The target is structural protein P5: MSIEKLPRGLRNNNPGNIRNNDNVNWLGEVDATNKKDFTFEEFKDRASGYRALLKLLRNYHKLHGCRTIADYIRRWAPEHENNTSGYIIRVSREMQVPTTFVPDPDEKSIMCAMAAAISLVENGVPAIMSEVEAGWDAL

The starting antibody Fv, numbered sequentially along each chain: VH: EVTLKESGPALVKPTQTLTLTCTFSGFPLTESGDAVGWIRQPPGKALEWLANIISFGLKVYNPSLKNRLTISKDTSKNQVVLTMTNMDPVDTATYYCARIENLSFEVWGQGTMVTVSS VL: DIQMTQSPSSLSASVGDRVTITCLASEDIDLELAWYQQKPGKAPKLLIYAADILQSGVPSRFSGSGSGTDYTLTISSLQPEDFATYYCQQSYAWPWTFGGGTKVEIK

Predicted complex (target, then binder):
């Protein structure tokens, strides 16, 4: 698939569509003088973008007390969607767990599955799991 | 077309361990791709959920049976295996495996009747 | 654990009748409910998931509705092949639980 046909998030190597924030320095972020997107972050590679997504999910648990899938997505979605209920359901379906499921934040397989589900909802294209796992390994 | 088939012993003595195998046909079982659950039904009674194994390896058990159940996936044989220890006559039931989609049991095996008696 | 109470436990109906089966959850299950049909000696068959979404290949005379704790399966015009036992199942929380079943019989 050519880069010209990819959704914005994937063209930016930012599968979570993380918004620009001058107070945050992401590992693997494109140098500020080379950024072309005024709204969303841009990363040098896909693994760096998934790392950023996974880092946010981990912080949601550690810093903001998110426990259930619904908790994580409710915090995630207010920035991106006004249909938070639909987003929660999509992630629940993609992960094949109830919305009330409490993932172990230290378990690679479950957290990567959540990141992949978010990536699919954000971009409309299934995640490549080796890229998601590379993001996890870079944490 | 996806089909599932349960196999295992028809008769088990009390205290023995039951091992049931769910074999997939019509697509290859993958380590990452396929979610499967086990459900049982005593004769003339309602359905009871036993366990799920989800595509990323999460195993979830009915807590009333948690210490007795083990579920695993063997992709080289297109199989999901359920083991249940310390069988008792109250465990007499038809045992089903089913493919999970949309948090529901989309495709069911035909079931296998297991009788527990001395 | 979320308890699922089905009613009635059995009913008698004629071909052509409108049949309604109810399922009450002990707590809000937020539309995470499936309906299954089971004929004697056969495995269950999925009819409806997510409370109101018809499974592919299921006749349109079957419909689901409800929210919160109260859910309903409706058969708009009962056919001879619809005489069976029907089960609801919640998937909102572990453990997943089924209703006790509703047997639909020929009057």
């Amino acid at each position: 698939m050519s880069i010209e046909k990819l959704p914005r998030g994937l063209r930016n190597n930012n599968p979570g569509n993380i918004r620009n924030n001058d107070n945050v320095n992401w590992l693997g972020e494109v140098d500020a003088t080379n950024k072309k997107d005024f709204t969303f972050e841009e990363f040098k590679d896909r693994a760096s973008g998934y790392r950023a997504l996974l880092k946010l999910l981990r912080n949601y648990h550690k810093l903001h007390g998110c426990r259930t899938i619904a908790d994580y997505i409710r915090r995630w979605a207010p920035e991106h969607e006004n249909n938070t209920s639909g987003y929660i359901i999509r992630v629940s379906r993609e992960m094949q767990v109830p919305t009330t499921f409490v993932p172990d934040p230290d378990e690679k397989s479950i957290m990567c599955a959540m990141a992949a589900a978010i990536s699919l909802v954000e971009n409309g294209v299934p995640a490549i799991m080796s890229e998601v796992e590379a993001g996890w390994d870079a944490l | 077309e996806v089909t599932l088939k349960e196999s295992g012993p028809a008769l088990v003595k009390p205290t023995q361990t039951l091992t049931l195998t769910c074999t997939f046909s019509g697509f290859p079982l993958t380590e990452s791709g396929d979610a499967v659950g086990w459900i049982r039904q005593p004769p003339g009674k309602a359905l009871e959920w036993l366990a799920n194994i989800i595509s990323f390896g999460l195993k979830v058990y009915n807590p009333s049976l948690k210490n007795r159940l083990t579920i695993s996936k063997d992709t080289s044989k297109n199989q999901v295996v359920l083991t249940m220890t310390n069988m008792d006559p109250v465990d007499t039931a038809t045992y089903y495996c089913a493919r999970i989609e949309n948090l529901s049991f989309e495709v069911w095996g035909q079931g296998t009747m297991v009788t527990v008696s001395s | 654990d979320i308890q699922m109470t089905q009613s009635p436990s059995s009913l008698s109906a004629s071909v052509g009748d409108r049949v309604t089966i109810t399922c009450l959850a002990s707590e809000d299950i937020d539309l995470e409910l499936a309906w299954y049909q089971q004929k004697p000696g056969k495995a269950p068959k999925l009819l409806i998931y997510a409370a109101d979404i018809l499974q592919s290949g299921v006749p349109s005379r079957f419909s689901g509705s409800g929210s919160g704790t109260d859910y309903t399966l409706t058969i708009s015009s009962l056919q001879p092949e619809d005489f069976a036992t029907y089960y609801c199942q919640q998937s909102y929380a572990w453990p997943w639980t089924f209703g006790g079943g509703t047997k639909v019989e020929i009057k």

Every structure and binding outcome described here was computed, not measured.

## Mutant 1: heavy N102Q and L103Y

Heavy N102Q and L103Y enlarged neighbouring CDR-H3 residues. Asn102 had rested against target Arg93, and Leu103 against target Arg93, Gln96 and Val97. Introduced together, the substitutions severely compromised predicted affinity, so the starting design remained the current lead. The mutant could not be placed reliably on the target. The larger side chains may have crowded the interface, but neither could be blamed individually.

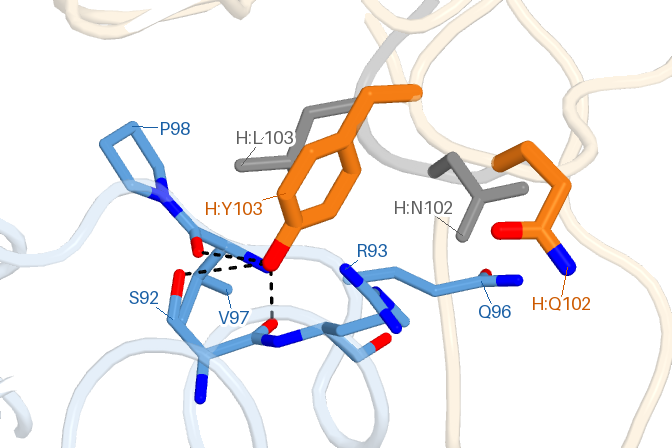
Heavy N102Q and L103Y are shown with old side chains in gray, new ones in orange, and target residues, including Arg93, Gln96 and Val97, in blue. In every panel, a dashed line is a polar contact in that particular model; the text counts only contacts that most of the models share.

## Mutant 2: light A93D

Light A93D put an acid in CDR-L3, where alanine had only grazed target Pro98 and Thr100. Built from the current lead, this variant was predicted to be much the weaker binder and was dropped. No dependable binding geometry emerged. A carboxylate may have been costly to hold against residues that offered no opposite charge.

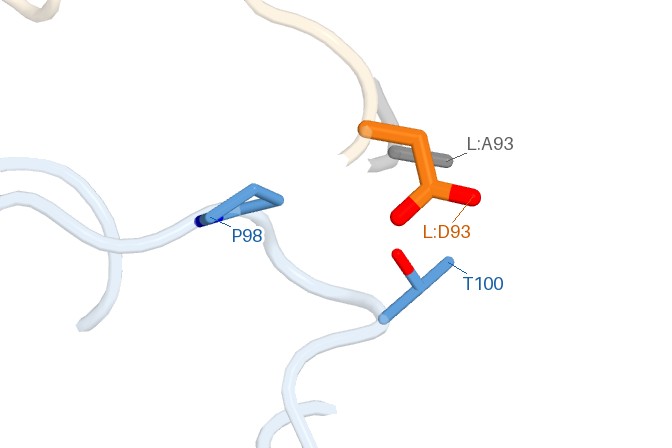
Light A93D is shown beside target Pro98 and Thr100.

## Mutant 3: light Y92M

Light Y92M replaced a CDR-L3 tyrosine that lay against target Thr100 and made a backbone hydrogen bond to it. According to the model, the substitution likely diminished binding, and tyrosine was retained. Methionine preserved both interactions, so the contacts did not explain the loss.

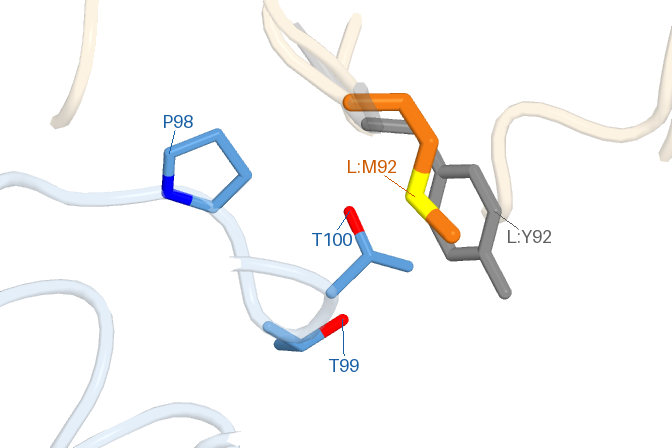
Light Y92M is shown with target Pro98, Thr99 and Thr100.

## Mutant 4: heavy I54H

Heavy I54H exchanged a CDR-H2 isoleucine, which touched target Gln96, for a polar ring. Its predicted effect was to strengthen binding, and this mutant became the current lead.

His54 still touched Gln96 and added a hydrogen bond to its backbone, something an isoleucine side chain cannot do. In CDR-H1, heavy Ser32 gained a hydrogen bond to target Glu94, and heavy Gly33 gained backbone hydrogen bonds with target Glu94 and Gln96. The benefit plausibly came from satisfying polar groups along this stretch of the target.

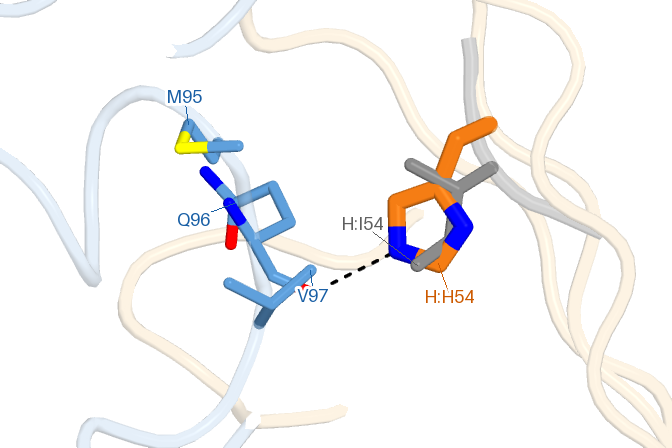
Heavy I54H is shown with target Met95, Gln96 and Val97.

## Mutant 5: heavy L58I and I100R

Heavy L58I reshaped a CDR-H2 residue touching target Phe101, while heavy I100R put a charge at a CDR-H3 position touching target Gln96. Together they gave a far lower computed affinity, and neither was kept. The model found no convincing bound arrangement. Confining a long, charged arginine seemed a plausible cause, although the substitutions were not tested apart.

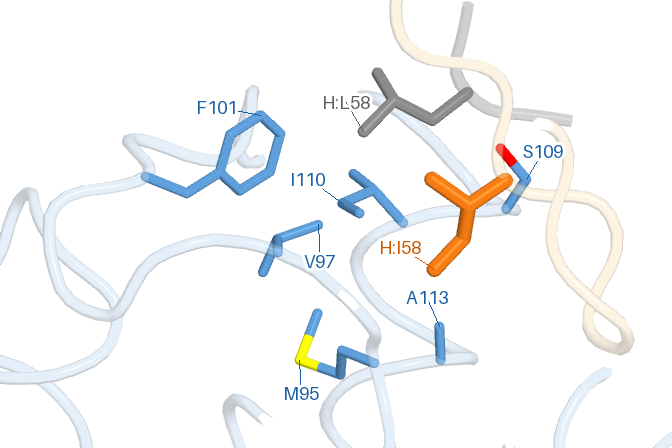
Heavy L58I is shown with target residues including Val97, Phe101 and Ile110.

## Mutant 6: heavy G33S and light W94Y

Heavy G33S added a side chain to the glycine whose backbone bonded with target Glu94 and Gln96. Light W94Y shrank a CDR-L3 ring that contacted target Val97 and Pro98. The variant was by far the stronger predicted binder and became the current lead, carrying both substitutions alongside heavy His54.

Heavy Ser33 leaned on Glu94, although the earlier backbone bonds were absent from this model. Light Tyr94 kept Pro98 and traded Val97 for target Phe101, while light Trp96 also reached Pro98. The smaller ring may have let CDR-L3 settle around the proline, but the gain could not be assigned to either substitution alone.

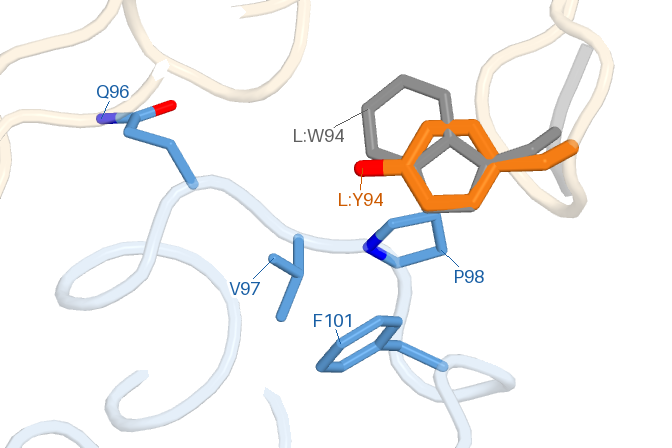
Light W94Y is shown with target Gln96, Val97, Pro98 and Phe101.

## Mutant 7: heavy I100Y

Heavy I100Y placed an aromatic ring where isoleucine met target Gln96. The model indicated that binding likely fell sharply, so the current lead stood. Tyrosine still reached Gln96, but heavy Ala35 lost contact with that residue, and heavy His54 lost contact with target Val97. The extra bulk probably pushed neighbouring parts of the interface apart.

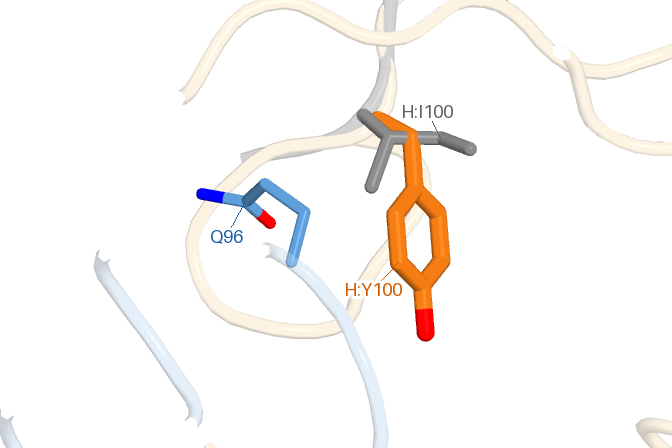
Heavy I100Y is shown next to target Gln96.

## Mutant 8: heavy H54R

Heavy H54R replaced the histidine that bonded to the backbone of target Gln96 and sat against Gln96 and Val97. It greatly weakened modelled binding, and histidine stayed. With no trustworthy complex to inspect, the cause was uncertain. A site that accommodated isoleucine and histidine may have been unable to take arginine's length or charge.

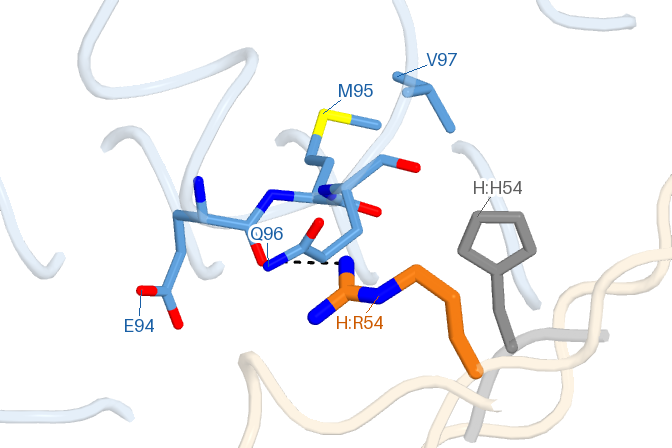
Heavy H54R is shown with target Glu94, Met95, Gln96 and Val97.

## Mutant 9: heavy S33D

Heavy S33D introduced an acid where serine touched target Glu94. Predicted affinity was essentially conserved, and the current lead kept serine. Asp33 maintained that contact and formed backbone hydrogen bonds with target Glu94 and Gln96, but brought its negative charge close to the glutamate's. Repulsion may have offset any benefit from the bonds.

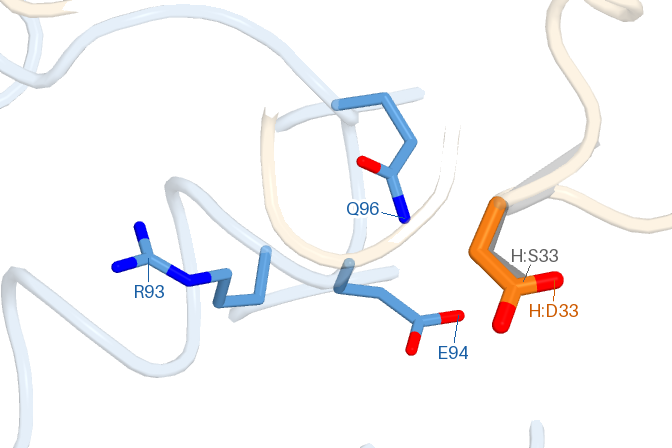
Heavy S33D is shown with target Arg93, Glu94 and Gln96.

## Mutant 10: heavy F56M

Heavy F56M removed a CDR-H2 ring nestled against target Met95, Ile110 and Ala113, at a position that also made a backbone hydrogen bond to target Ser109. The variant was computed to bind more weakly than the current lead and was set aside. Methionine kept the bond and the Ala113 contact but lost Met95 and Ile110, suggesting that a flexible chain covered this hydrophobic patch less well than a broad ring.

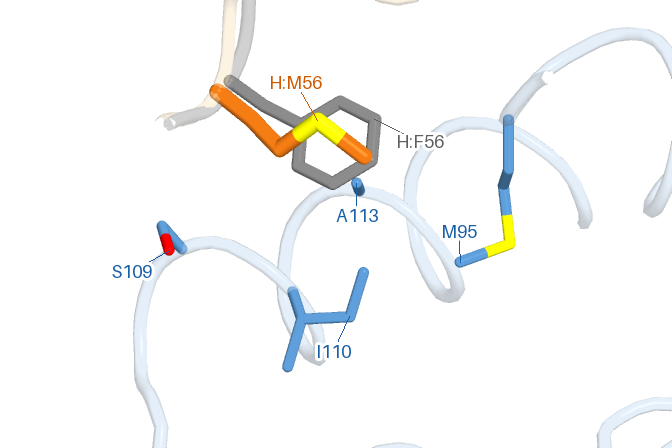
Heavy F56M is shown with target Met95, Ser109, Ile110 and Ala113.

## Mutant 11: heavy S32L

Heavy S32L put a hydrophobic side chain in place of the CDR-H1 serine that hydrogen-bonded to target Glu94. By the model's account, it likely enhanced binding, and the mutant became the current lead.

Leucine gave up the hydrogen bond but lay along Glu94 and extended to target Ala113, Ala116 and Ala117. These small helical residues leave room for a partner's side chain. Covering their nonpolar surface was probably worth more than a polar bond that had to compete with water.

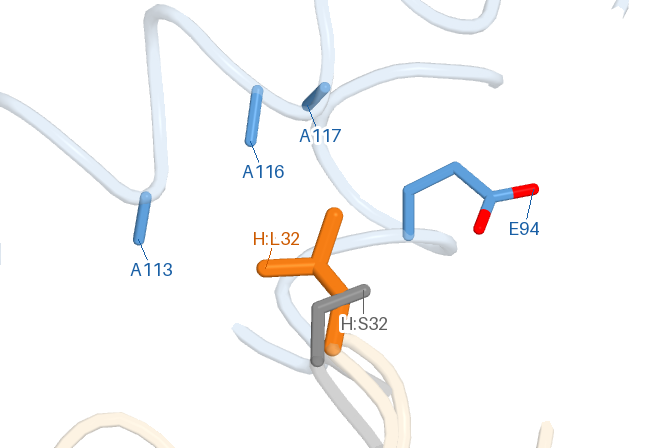
Heavy S32L is shown with target Glu94, Ala113, Ala116 and Ala117.

## Mutant 12: heavy F56Y and E101R

Heavy F56Y added a hydroxyl to the ring contacting target Met95, Ile110 and Ala113. Heavy E101R reversed a CDR-H3 charge that only brushed target Gln96. The pair left predicted binding about as it was and was not carried forward.

Tyr56 kept Met95 and Ala113, hydrogen-bonded to the Met95 backbone and made a backbone bond to target Ser109. However, it lost Ile110, and light Trp96 lost target Pro98. Heavy Arg101 remained peripheral. Gains and losses may have cancelled, though the separate effects were unresolved.

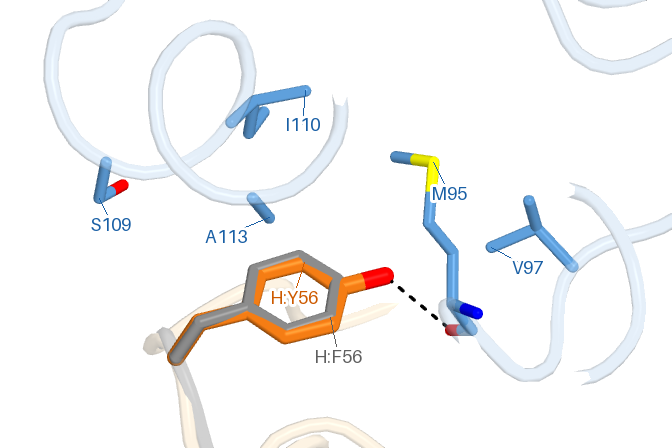
Heavy F56Y is shown with target residues including Met95, Ser109, Ile110 and Ala113.

## Mutant 13: heavy S33N

Heavy S33N replaced a serine that, in the current lead, touched target Glu94 and made backbone hydrogen bonds with Glu94 and Gln96. Expected affinity was about the same, so serine stayed. Asparagine reproduced all these interactions, consistent with a position working largely through its main chain.

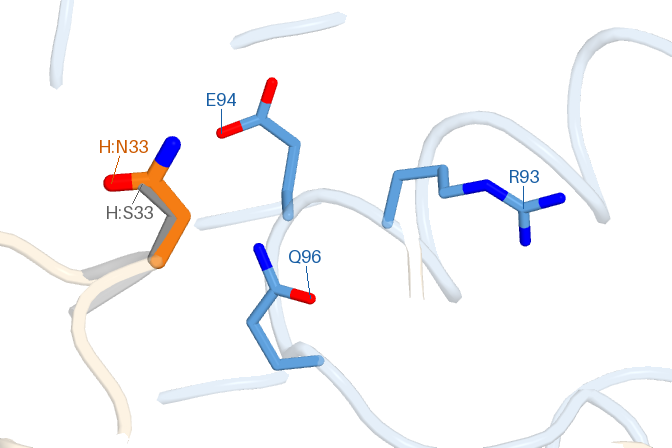
Heavy S33N is shown beside target Arg93, Glu94 and Gln96.

## Mutant 14: heavy L32Y

Heavy L32Y set a polar aromatic where leucine covered target Glu94, Ala113, Ala116 and Ala117. This variant was the weaker predicted binder, and leucine was retained. Tyrosine hydrogen-bonded to Glu94 and kept the other contacts except Ala113, while heavy Leu58 lost target Ile110. The ring apparently fitted the helical surface less snugly.

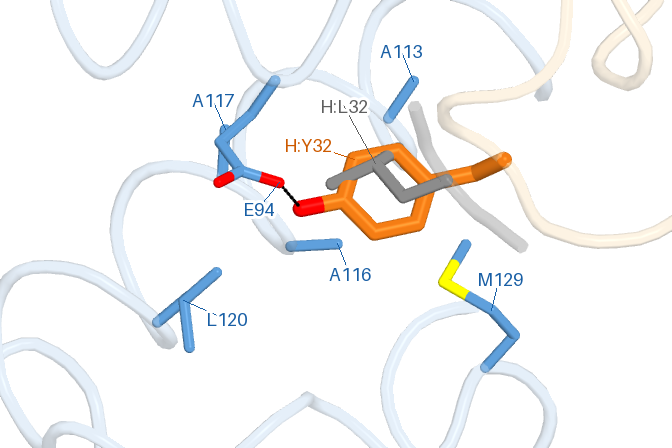
Heavy L32Y is shown with target residues including Glu94, Ala113, Ala116 and Ala117.

## Mutant 15: heavy L32W and E101S

Heavy L32W enlarged the same leucine over target Glu94 and the alanine patch, while heavy E101S shortened the glutamate skimming target Gln96. The model suggested that together they reduced binding, and neither was adopted.

Tryptophan kept leucine's contacts and added target Met95 and Met129, but heavy Ser33 lost its packing against Glu94 and its backbone bond to Gln96. The large ring may have displaced its neighbour, although a contribution from E101S could not be excluded.

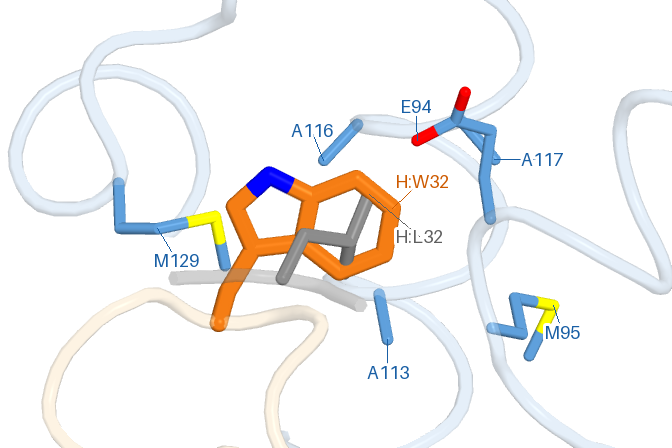
Heavy L32W is shown with target Glu94, Met95, Ala113, Ala116, Ala117 and Met129.

## The best design and what the predictions favored

Mutant 11 was the best design overall, combining heavy S32L, G33S and I54H with light W94Y. It was predicted to bind far better than the start, with a confidently modelled interface.

Its sequence: VH: EVTLKESGPALVKPTQTLTLTCTFSGFPLTELSDAVGWIRQPPGKALEWLANIHSFGLKVYNPSLKNRLTISKDTSKNQVVLTMTNMDPVDTATYYCARIENLSFEVWGQGTMVTVSS VL: DIQMTQSPSSLSASVGDRVTITCLASEDIDLELAWYQQKPGKAPKLLIYAADILQSGVPSRFSGSGSGTDYTLTISSLQPEDFATYYCQQSYAYPWTFGGGTKVEIK

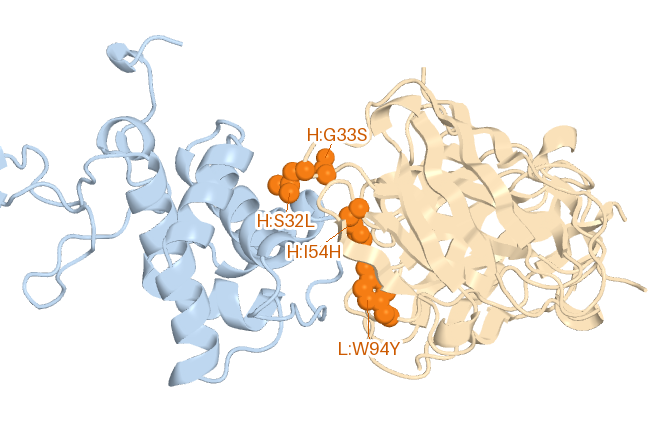
The final complex is shown with the target in pale blue, the binder in pale orange, and side chains that differ from the start as orange spheres.

The predictions favored hydrogen bonding and a close fit around target Glu94 and Gln96. Histidine at heavy 54 reached the Gln96 backbone, while heavy 33 bonded through its main chain and accepted serine, aspartate or asparagine about equally. Heavy Ala35, Ile100, Asn102 and Leu103 completed the setting of Gln96.

On the target's nonpolar surface, the preferred side chains were leucine at heavy 32 over Ala113, Ala116 and Ala117, and an aromatic ring at heavy 56 against Met95 and Ala113. Heavy Leu58 covered target Phe101 and Ile110. The favored light chain offered aromatics to the target loop: Tyr92 at Thr100, and Tyr94 and Trp96 at Pro98. Light Glu32 formed a salt bridge with target Arg93, though its importance was never tested.

The predictions disfavored methionine in place of the rings at heavy 56 and light 92, and tyrosine at heavy 32. The steepest losses came with arginine at heavy 54, tyrosine at heavy 100, aspartate at light 93, and the heavy pairs N102Q with L103Y and L58I with I100R. Tryptophan at heavy 32, tested only alongside E101S, touched more of the target yet came with weaker predicted binding, suggesting that added reach is useful only when neighbouring contacts survive.